The starting design is a 78-residue minibinder that rests its three helices against a largely helical surface of its target, an HD-GYP domain-containing protein from Deinococcus sp. 14RED07. All structures and binding outcomes here are computed, not measured.

Target sequence: SGGQSPVVVLAAEIALTHHERWDGQGYPQGLMGQEIPISGRIAAVADVLDALTSERPYKRAWMLPDALTEIHAQAGKQFDPQVVETLDHYLSRSCFEAGPRTISTDREKLG

Starting design: MSEELREIAEELRVFLEFMRLVREGREDEVDEFVERVARRGRSRRVRRAVRLLRRNAELIIGLIESLLEPPRRRERRR

In silico complex, binder last:
């Protein structure tokens, strides 16, 4: 309706669409490709990366390179390939400060 | 950037402004807005989406900024 700020529209859009899959096999609407709002496509990658690299009761946190391998395997399937490519670019330029510190592990100091 | 990304650049810029608020810890402005728009189930989903965005604000901001960059050749200095 009128009067909604773009902020609320975006948050609702992400809540509705971040489980859609680029290949159209997601939910709730089965949106495919560019039918998925860009905000939902970005949030999908971020959500899965966060889920893979976070400790959970049934799943140990993955090392960032392993999580990225999985995300790349899903490019063109679960994820918009352009967003995955952009993720690589972003991480190669600035990952030393932003991401790896919360995901860094005691295992091998990849890096 | 693709033709689609050019068409939605305004949405990306609005998304970026929103992510700045989330990153700066201005979630109270978002929470007030969610409550005003609250349909019961929708409000919970929106709050969960905001938490996802908050946890990943740096990454999401970086992705948006990178998507908004004009295409450039790799031959730039540095």

The binder's first helix lies over target Leu10 and Ile38, its second touches target Val8, and its third runs from target Ala15 past Asp47 to Thr86. This design is the first lead, and each variant is built on the current lead.

## Design 1

I64V+E69D replaces Ile64, which grazes target Ile42, and loop residue Glu69, which has no stable contact. The predicted effect on binding is neutral, so the lead stays. Both shorter side chains behave like their predecessors, suggesting that these peripheral positions tolerate conservative trimming.

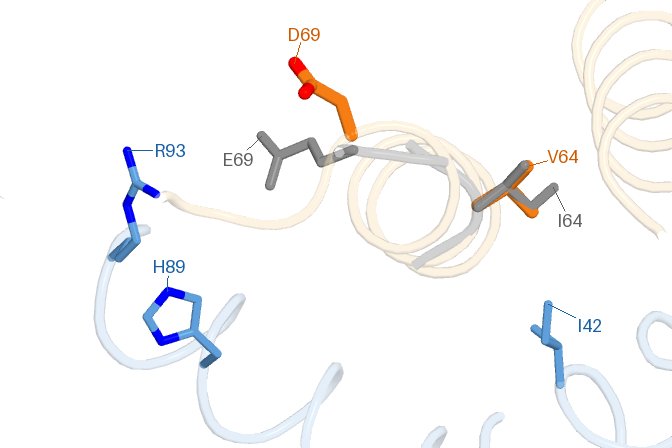
I64V+E69D near target Ile42, His89 and Arg93, with old side chains gray, new ones orange and target residues blue. Each close-up shows one of several predicted models, with close polar atoms joined by dashes; some don't hold up in repeat predictions, and the text doesn't count them.

## Design 2

F15L+L67Q replaces Phe15, packed against target Leu10, Ile14, Ser39 and Ile42, and Leu67, against target Ile42, Gln82 and Thr86. The predicted outcome is a large loss of binding, with no reliable pose. Losing the aromatic ring or placing an amide against hydrophobic surface could be responsible.

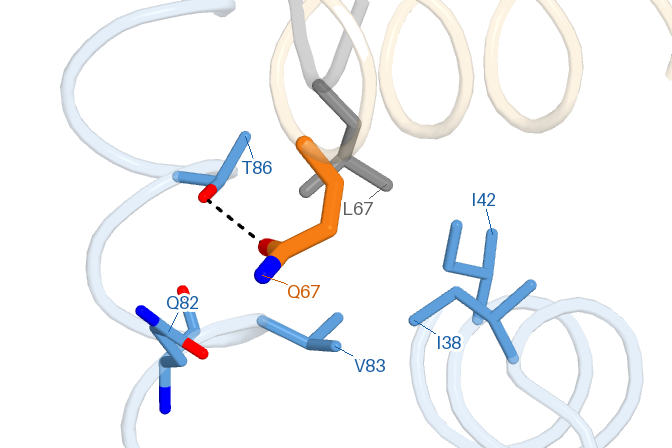
L67Q with target Ile38, Ile42, Gln82, Val83 and Thr86.

## Design 3

R42W+I60K replaces Arg42, which brushes target Ala12, and Ile60, which rests on target Ile42 and Ala46. The modelled interaction loses much of its strength, and the binder cannot be placed confidently. Burying lysine's charge is a plausible cause, though the tryptophan may contribute.

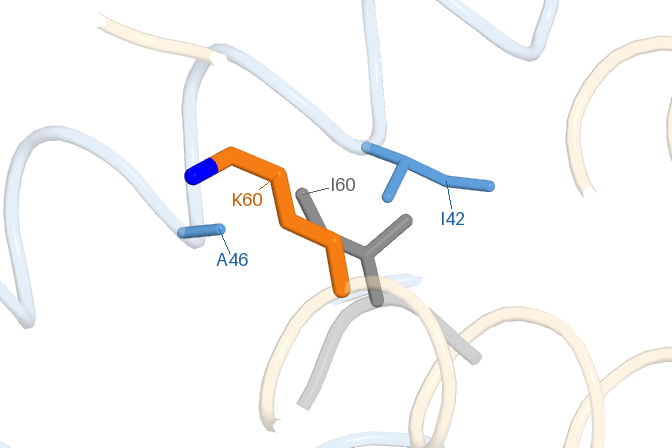
I60K with target Ile42 and Ala46.

## Design 4

F15Y+N56R alters Phe15, in its patch around target Ile14, and Asn56, against target Ala46 and Asp50. When the pair is introduced, predicted binding is greatly weakened and the pose becomes uncertain. There may be no room for the added hydroxyl, the long arginine, or both.

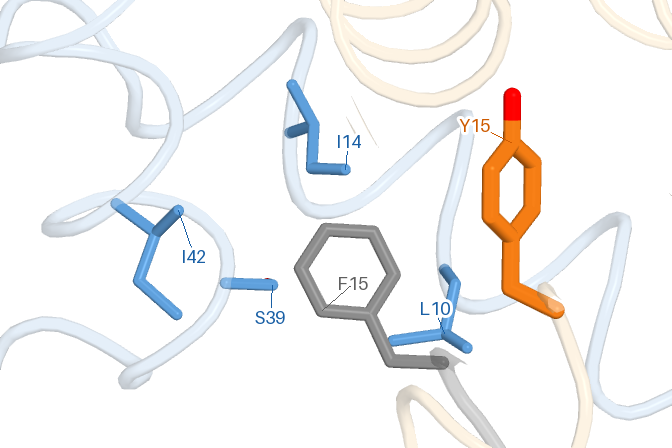
F15Y, overlaid on the earlier design's pose, with target Leu10, Ile14, Ser39 and Ile42.

## Design 5

E58A+L59N replaces Glu58, whose backbone hydrogen-bonds to target Tyr90, and Leu59, packed on target Ala46 and Tyr90. The variant is predicted to be far worse than the current lead. The backbone bond survives and Asn59 also hydrogen-bonds to target Tyr90, but packing on target Ala46 is lost and the binder shifts. A polar bond may be poor compensation for leucine's hydrophobic packing.

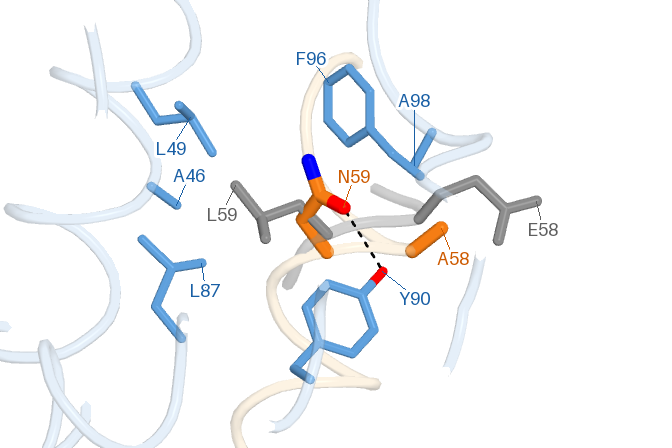
E58A+L59N with target Ala46, Leu49, Leu87 and Tyr90.

## Design 6

F15M+L59V revisits Phe15, around target Ile14, and Leu59, on target Ala46 and Tyr90. The binder is expected to bind much as before, and the lead stays. Met15 retains target Leu10 and Ser39, while Val59 settles on target Leu49. Both remain hydrophobic, and methionine's flexible reach may substitute for the ring.

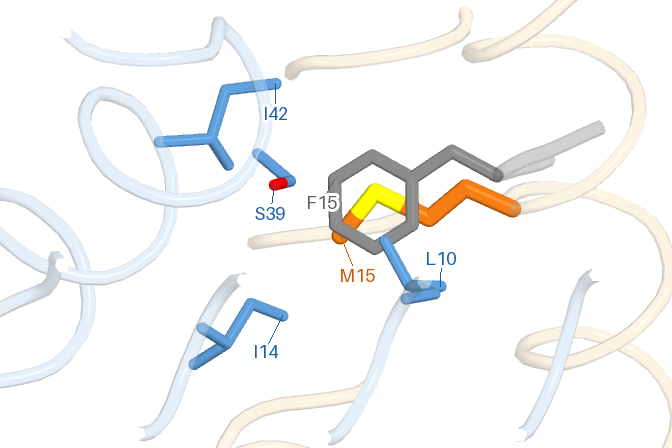
F15M with target Leu10, Ile14, Ser39 and Ile42.

## Design 7

E11R+R42M replaces Glu11, close to the like-charged target Glu13, and Arg42, at the edge of target Ala12. The predicted effect is an improvement, making this the current lead. Arg11 only brushes target Glu13, Pro37 and Ile38, while Met42 packs on target Leu16. Relieved repulsion, added packing or both apparently outweigh the loss of binder Glu4's salt bridge to target Arg41.

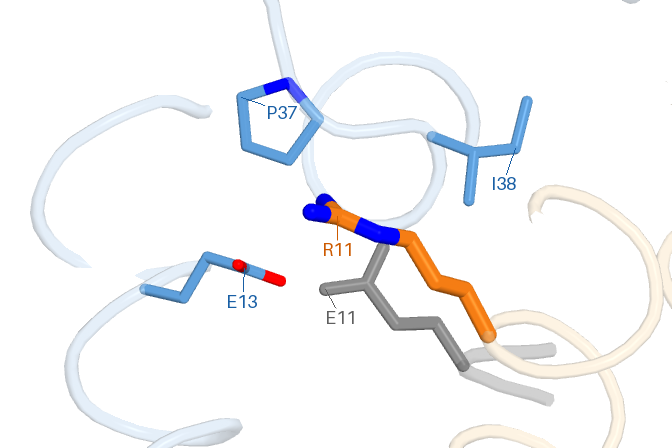
E11R with target Glu13, Pro37 and Ile38.

## Design 8

R45Q+V50G replaces Arg45, lightly touching target Ala15 and Leu16, and Val50, lightly touching target Ala11. The predicted outcome is a loss of binding. Gln45 grazes only target Ala15, and Gly50 has no stable contact. These light contacts may matter, or glycine may loosen the third helix.

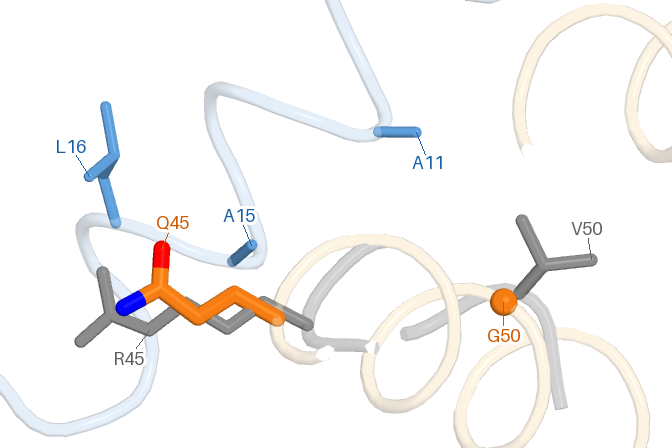
R45Q+V50G with target Ala11, Ala15 and Leu16.

## Design 9

S43Y+L52M replaces Ser43, which has no lasting contact, and Leu52, which lies against target Asp47. The modelled interaction gains strength, and this becomes the current lead. Met52 keeps that contact and reaches target His18, while Tyr43 remains unengaged. Methionine's reach is the likelier explanation, though it is not tested alone.

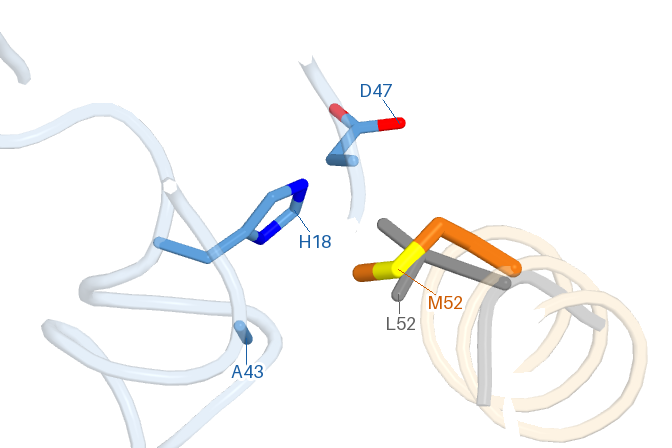
L52M with target His18, Ala43 and Asp47.

## Design 10

I8L+E58N replaces Ile8, now without a stable contact, and Glu58, which only grazes target Tyr90. With the pair introduced, predicted binding improves, and the variant becomes the current lead. Leu8 packs on target Ile38, perhaps because its branching fits better. Asn58 remains marginal, although removing a negative charge could also help.

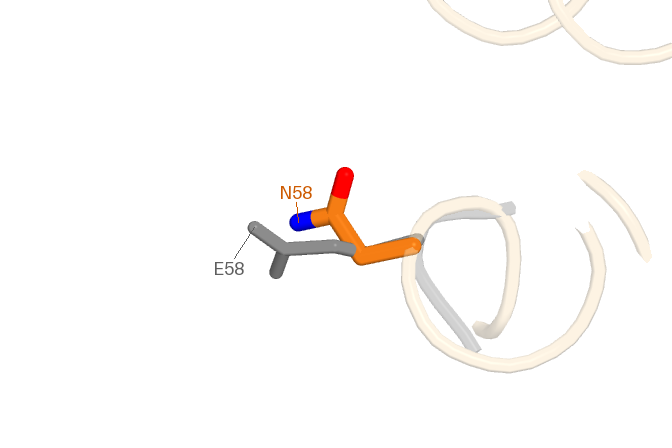
E58N, with no target residue close enough to be drawn.

## Design 11

L53H+I64T replaces Leu53, packed on target Ile14, and Ile64, just touching target Ile42. The variant is predicted to be far worse than the current lead. His53 keeps target Ile14, adds target Ala43 and hydrogen-bonds to target Asp47, but binder Met52 loses target His18. Burying polar groups may cost more than the new bond returns.

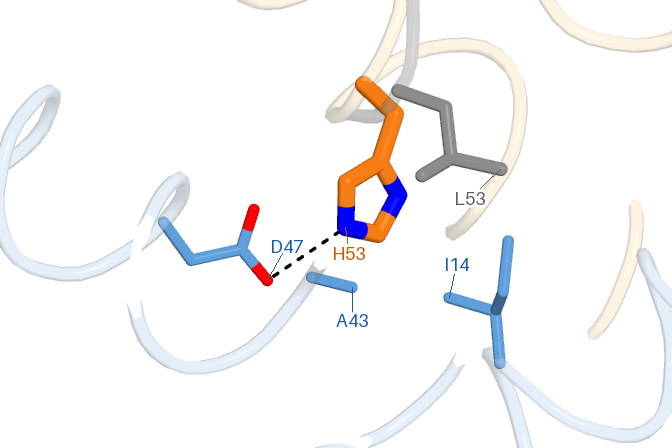
L53H with target Ile14, Ala43 and Asp47.

## Design 12

V46P+M52I replaces Val46, which skims target Ala15, and Met52, on target His18 and Asp47. The binder is expected to bind much less avidly. Ile52 keeps both partners, but Pro46 makes no lasting contact and the pose shifts. Proline, lacking a backbone amide hydrogen, probably distorts the third helix.

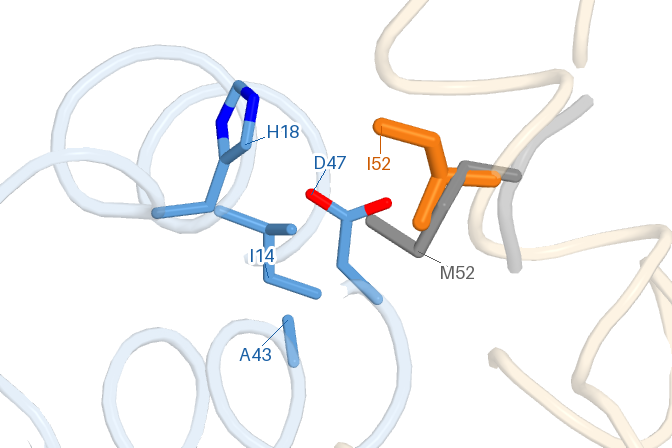
M52I with target Ile14, His18, Ala43 and Asp47.

## Design 13

A49V+L63I replaces Ala49, against target Ala15, and Leu63, against target Ile42, Thr86 and Leu87. The predicted effect is a reduction in binding. Val49 adds target Ile14, but Ile63 loses target Thr86 and binder Met52 loses target His18. Branching next to the backbone may fit poorly at either position.

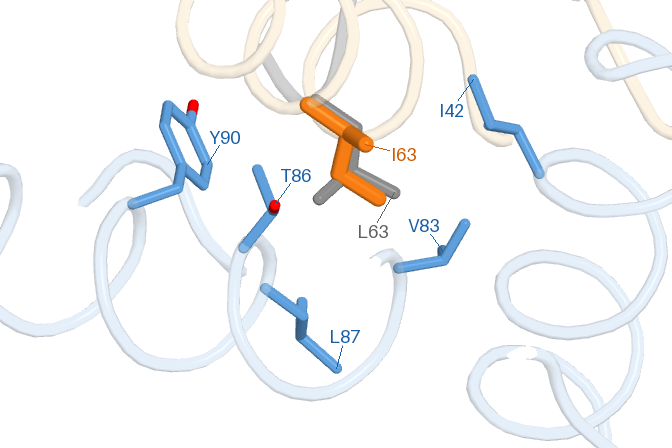
L63I with target Ile42, Val83, Thr86, Leu87 and Tyr90.

## Design 14

L12G+G62N replaces Leu12, packed on target Ile38, and Gly62, which barely meets target Tyr90. The predicted outcome is a large loss of binding. Asn62 packs against and hydrogen-bonds to target Tyr90, while Gly12 loses contact. Removing leucine probably sacrifices both hydrophobic packing and helix stability.

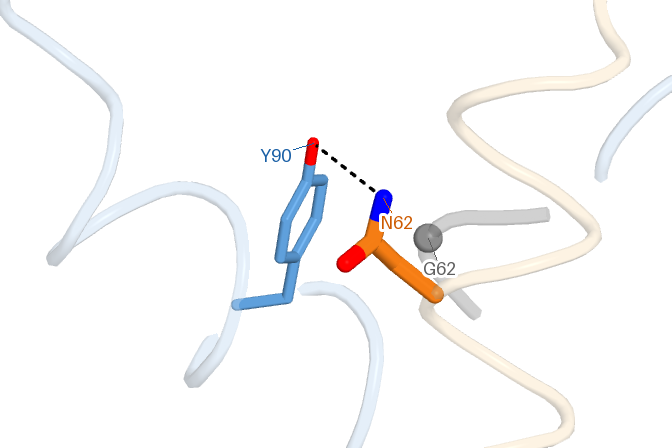
G62N with target Tyr90.

## Design 15

V50L+R54H replaces Val50, at the edge of target Ala11, and Arg54, which has no stable contact. The modelled interaction loses strength. Leu50 packs on target Ala11, but binder Phe33 loses that residue and binder Arg45 loses target Ala15. His54 stays unengaged, so the larger leucine may be displacing its neighbours.

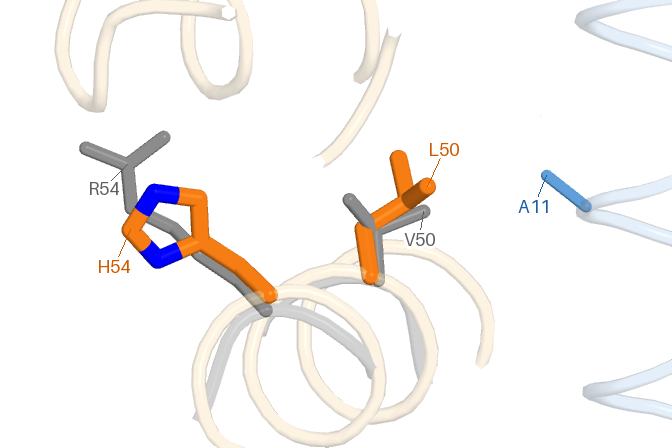
V50L+R54H with target Ala11.

## Design 16

L21M+L53W replaces Leu21, which brushes target Val7, and Leu53, on target Ile14. When the pair is introduced, predicted binding is greatly weakened. Met21 remains marginal and Trp53 adds target Ala11, while binder Arg45 and Met52 lose target Ala15 and His18, respectively. The bulky indole may prop the helix away.

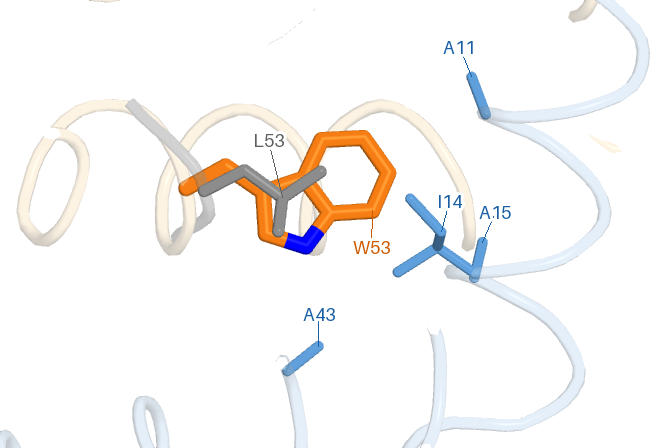
L53W with target Ala11, Ile14, Ala15 and Ala43.

## Design 17

L59V+I60F replaces Leu59, on target Ala46 and Tyr90, and Ile60, on target Ala46. The variant is predicted to be far worse than the current lead. Val59 meets target Ala46, Leu49 and Phe96, and Phe60 meets target Ile42 and Ala43, but binder Phe18 and Phe33 lose target Ala11. Crowding by Phe60 seems likelier, since L59V was tolerated in design 6, albeit in another background.

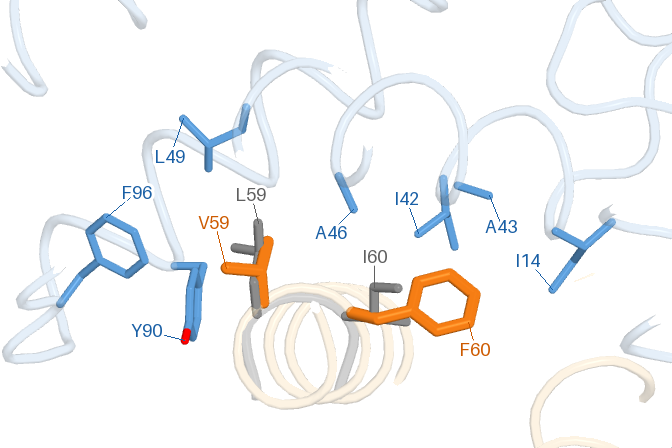
L59V+I60F with target Ile42, Ala43, Ala46, Leu49, Tyr90 and Phe96.

## Design 18

N56Y+I64W replaces Asn56, against target Asp50, and Ile64, grazing target Ile42. The binder is expected to bind far less avidly. Tyr56 adds target Ala46 and Asp47, and Trp64 covers target Leu10, Ser39 and Ile42. The pose shifts, and binder Phe15 loses target Ser39 and Ile42 while binder Leu12 loses target Ile38, suggesting that the new rings displace established packing.

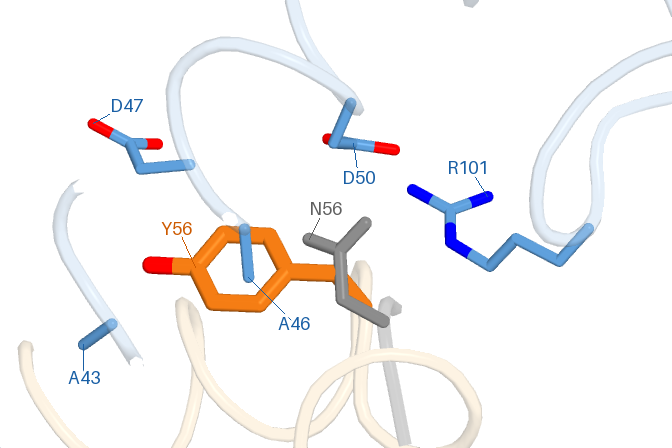
N56Y with target Ala43, Ala46, Asp47, Asp50 and Arg101.

## The resulting design

Design 10 is the best overall, carrying I8L+E11R+R42M+S43Y+L52M+E58N. Its modelled interface is confident, and it is predicted to bind far better than the start.

Final design: MSEELRELAERLRVFLEFMRLVREGREDEVDEFVERVARRGMYRRVRRAVRMLRRNANLIIGLIESLLEPPRRRERRR

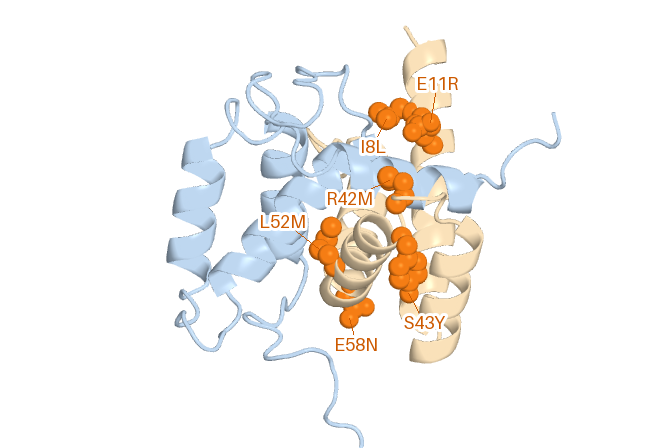
The final complex, target pale blue and binder pale orange, with side chains that differ from the start as orange spheres.

Because replacements come in pairs, individual preferences remain inferences. The predictions favor a closely fitted hydrophobic face: binder Leu8 and Leu12 on target Ile38, Phe15 (or perhaps methionine) on the patch around target Leu10, and Phe18 and Phe33 on target Val7 and Ala11. Along the third helix they favor a small residue at 49 and medium aliphatic side chains at 53, 59, 60, 63 and 67, covering target Ile14, Ile42, Ala46, Thr86 and Tyr90.

At the rim, they favor methionines at binder 42 and 52, reaching target Leu16 and His18, and no acidic residue facing target Glu13. Binder Arg55 pairs with target Asp50, beside a compact Asn56. The changes to avoid are polar or charged groups in the hydrophobic face, large rings at binder 53, 56, 60 or 64, and new glycines or prolines in the helices. Added contacts repeatedly fail to improve predicted binding when existing packing is lost.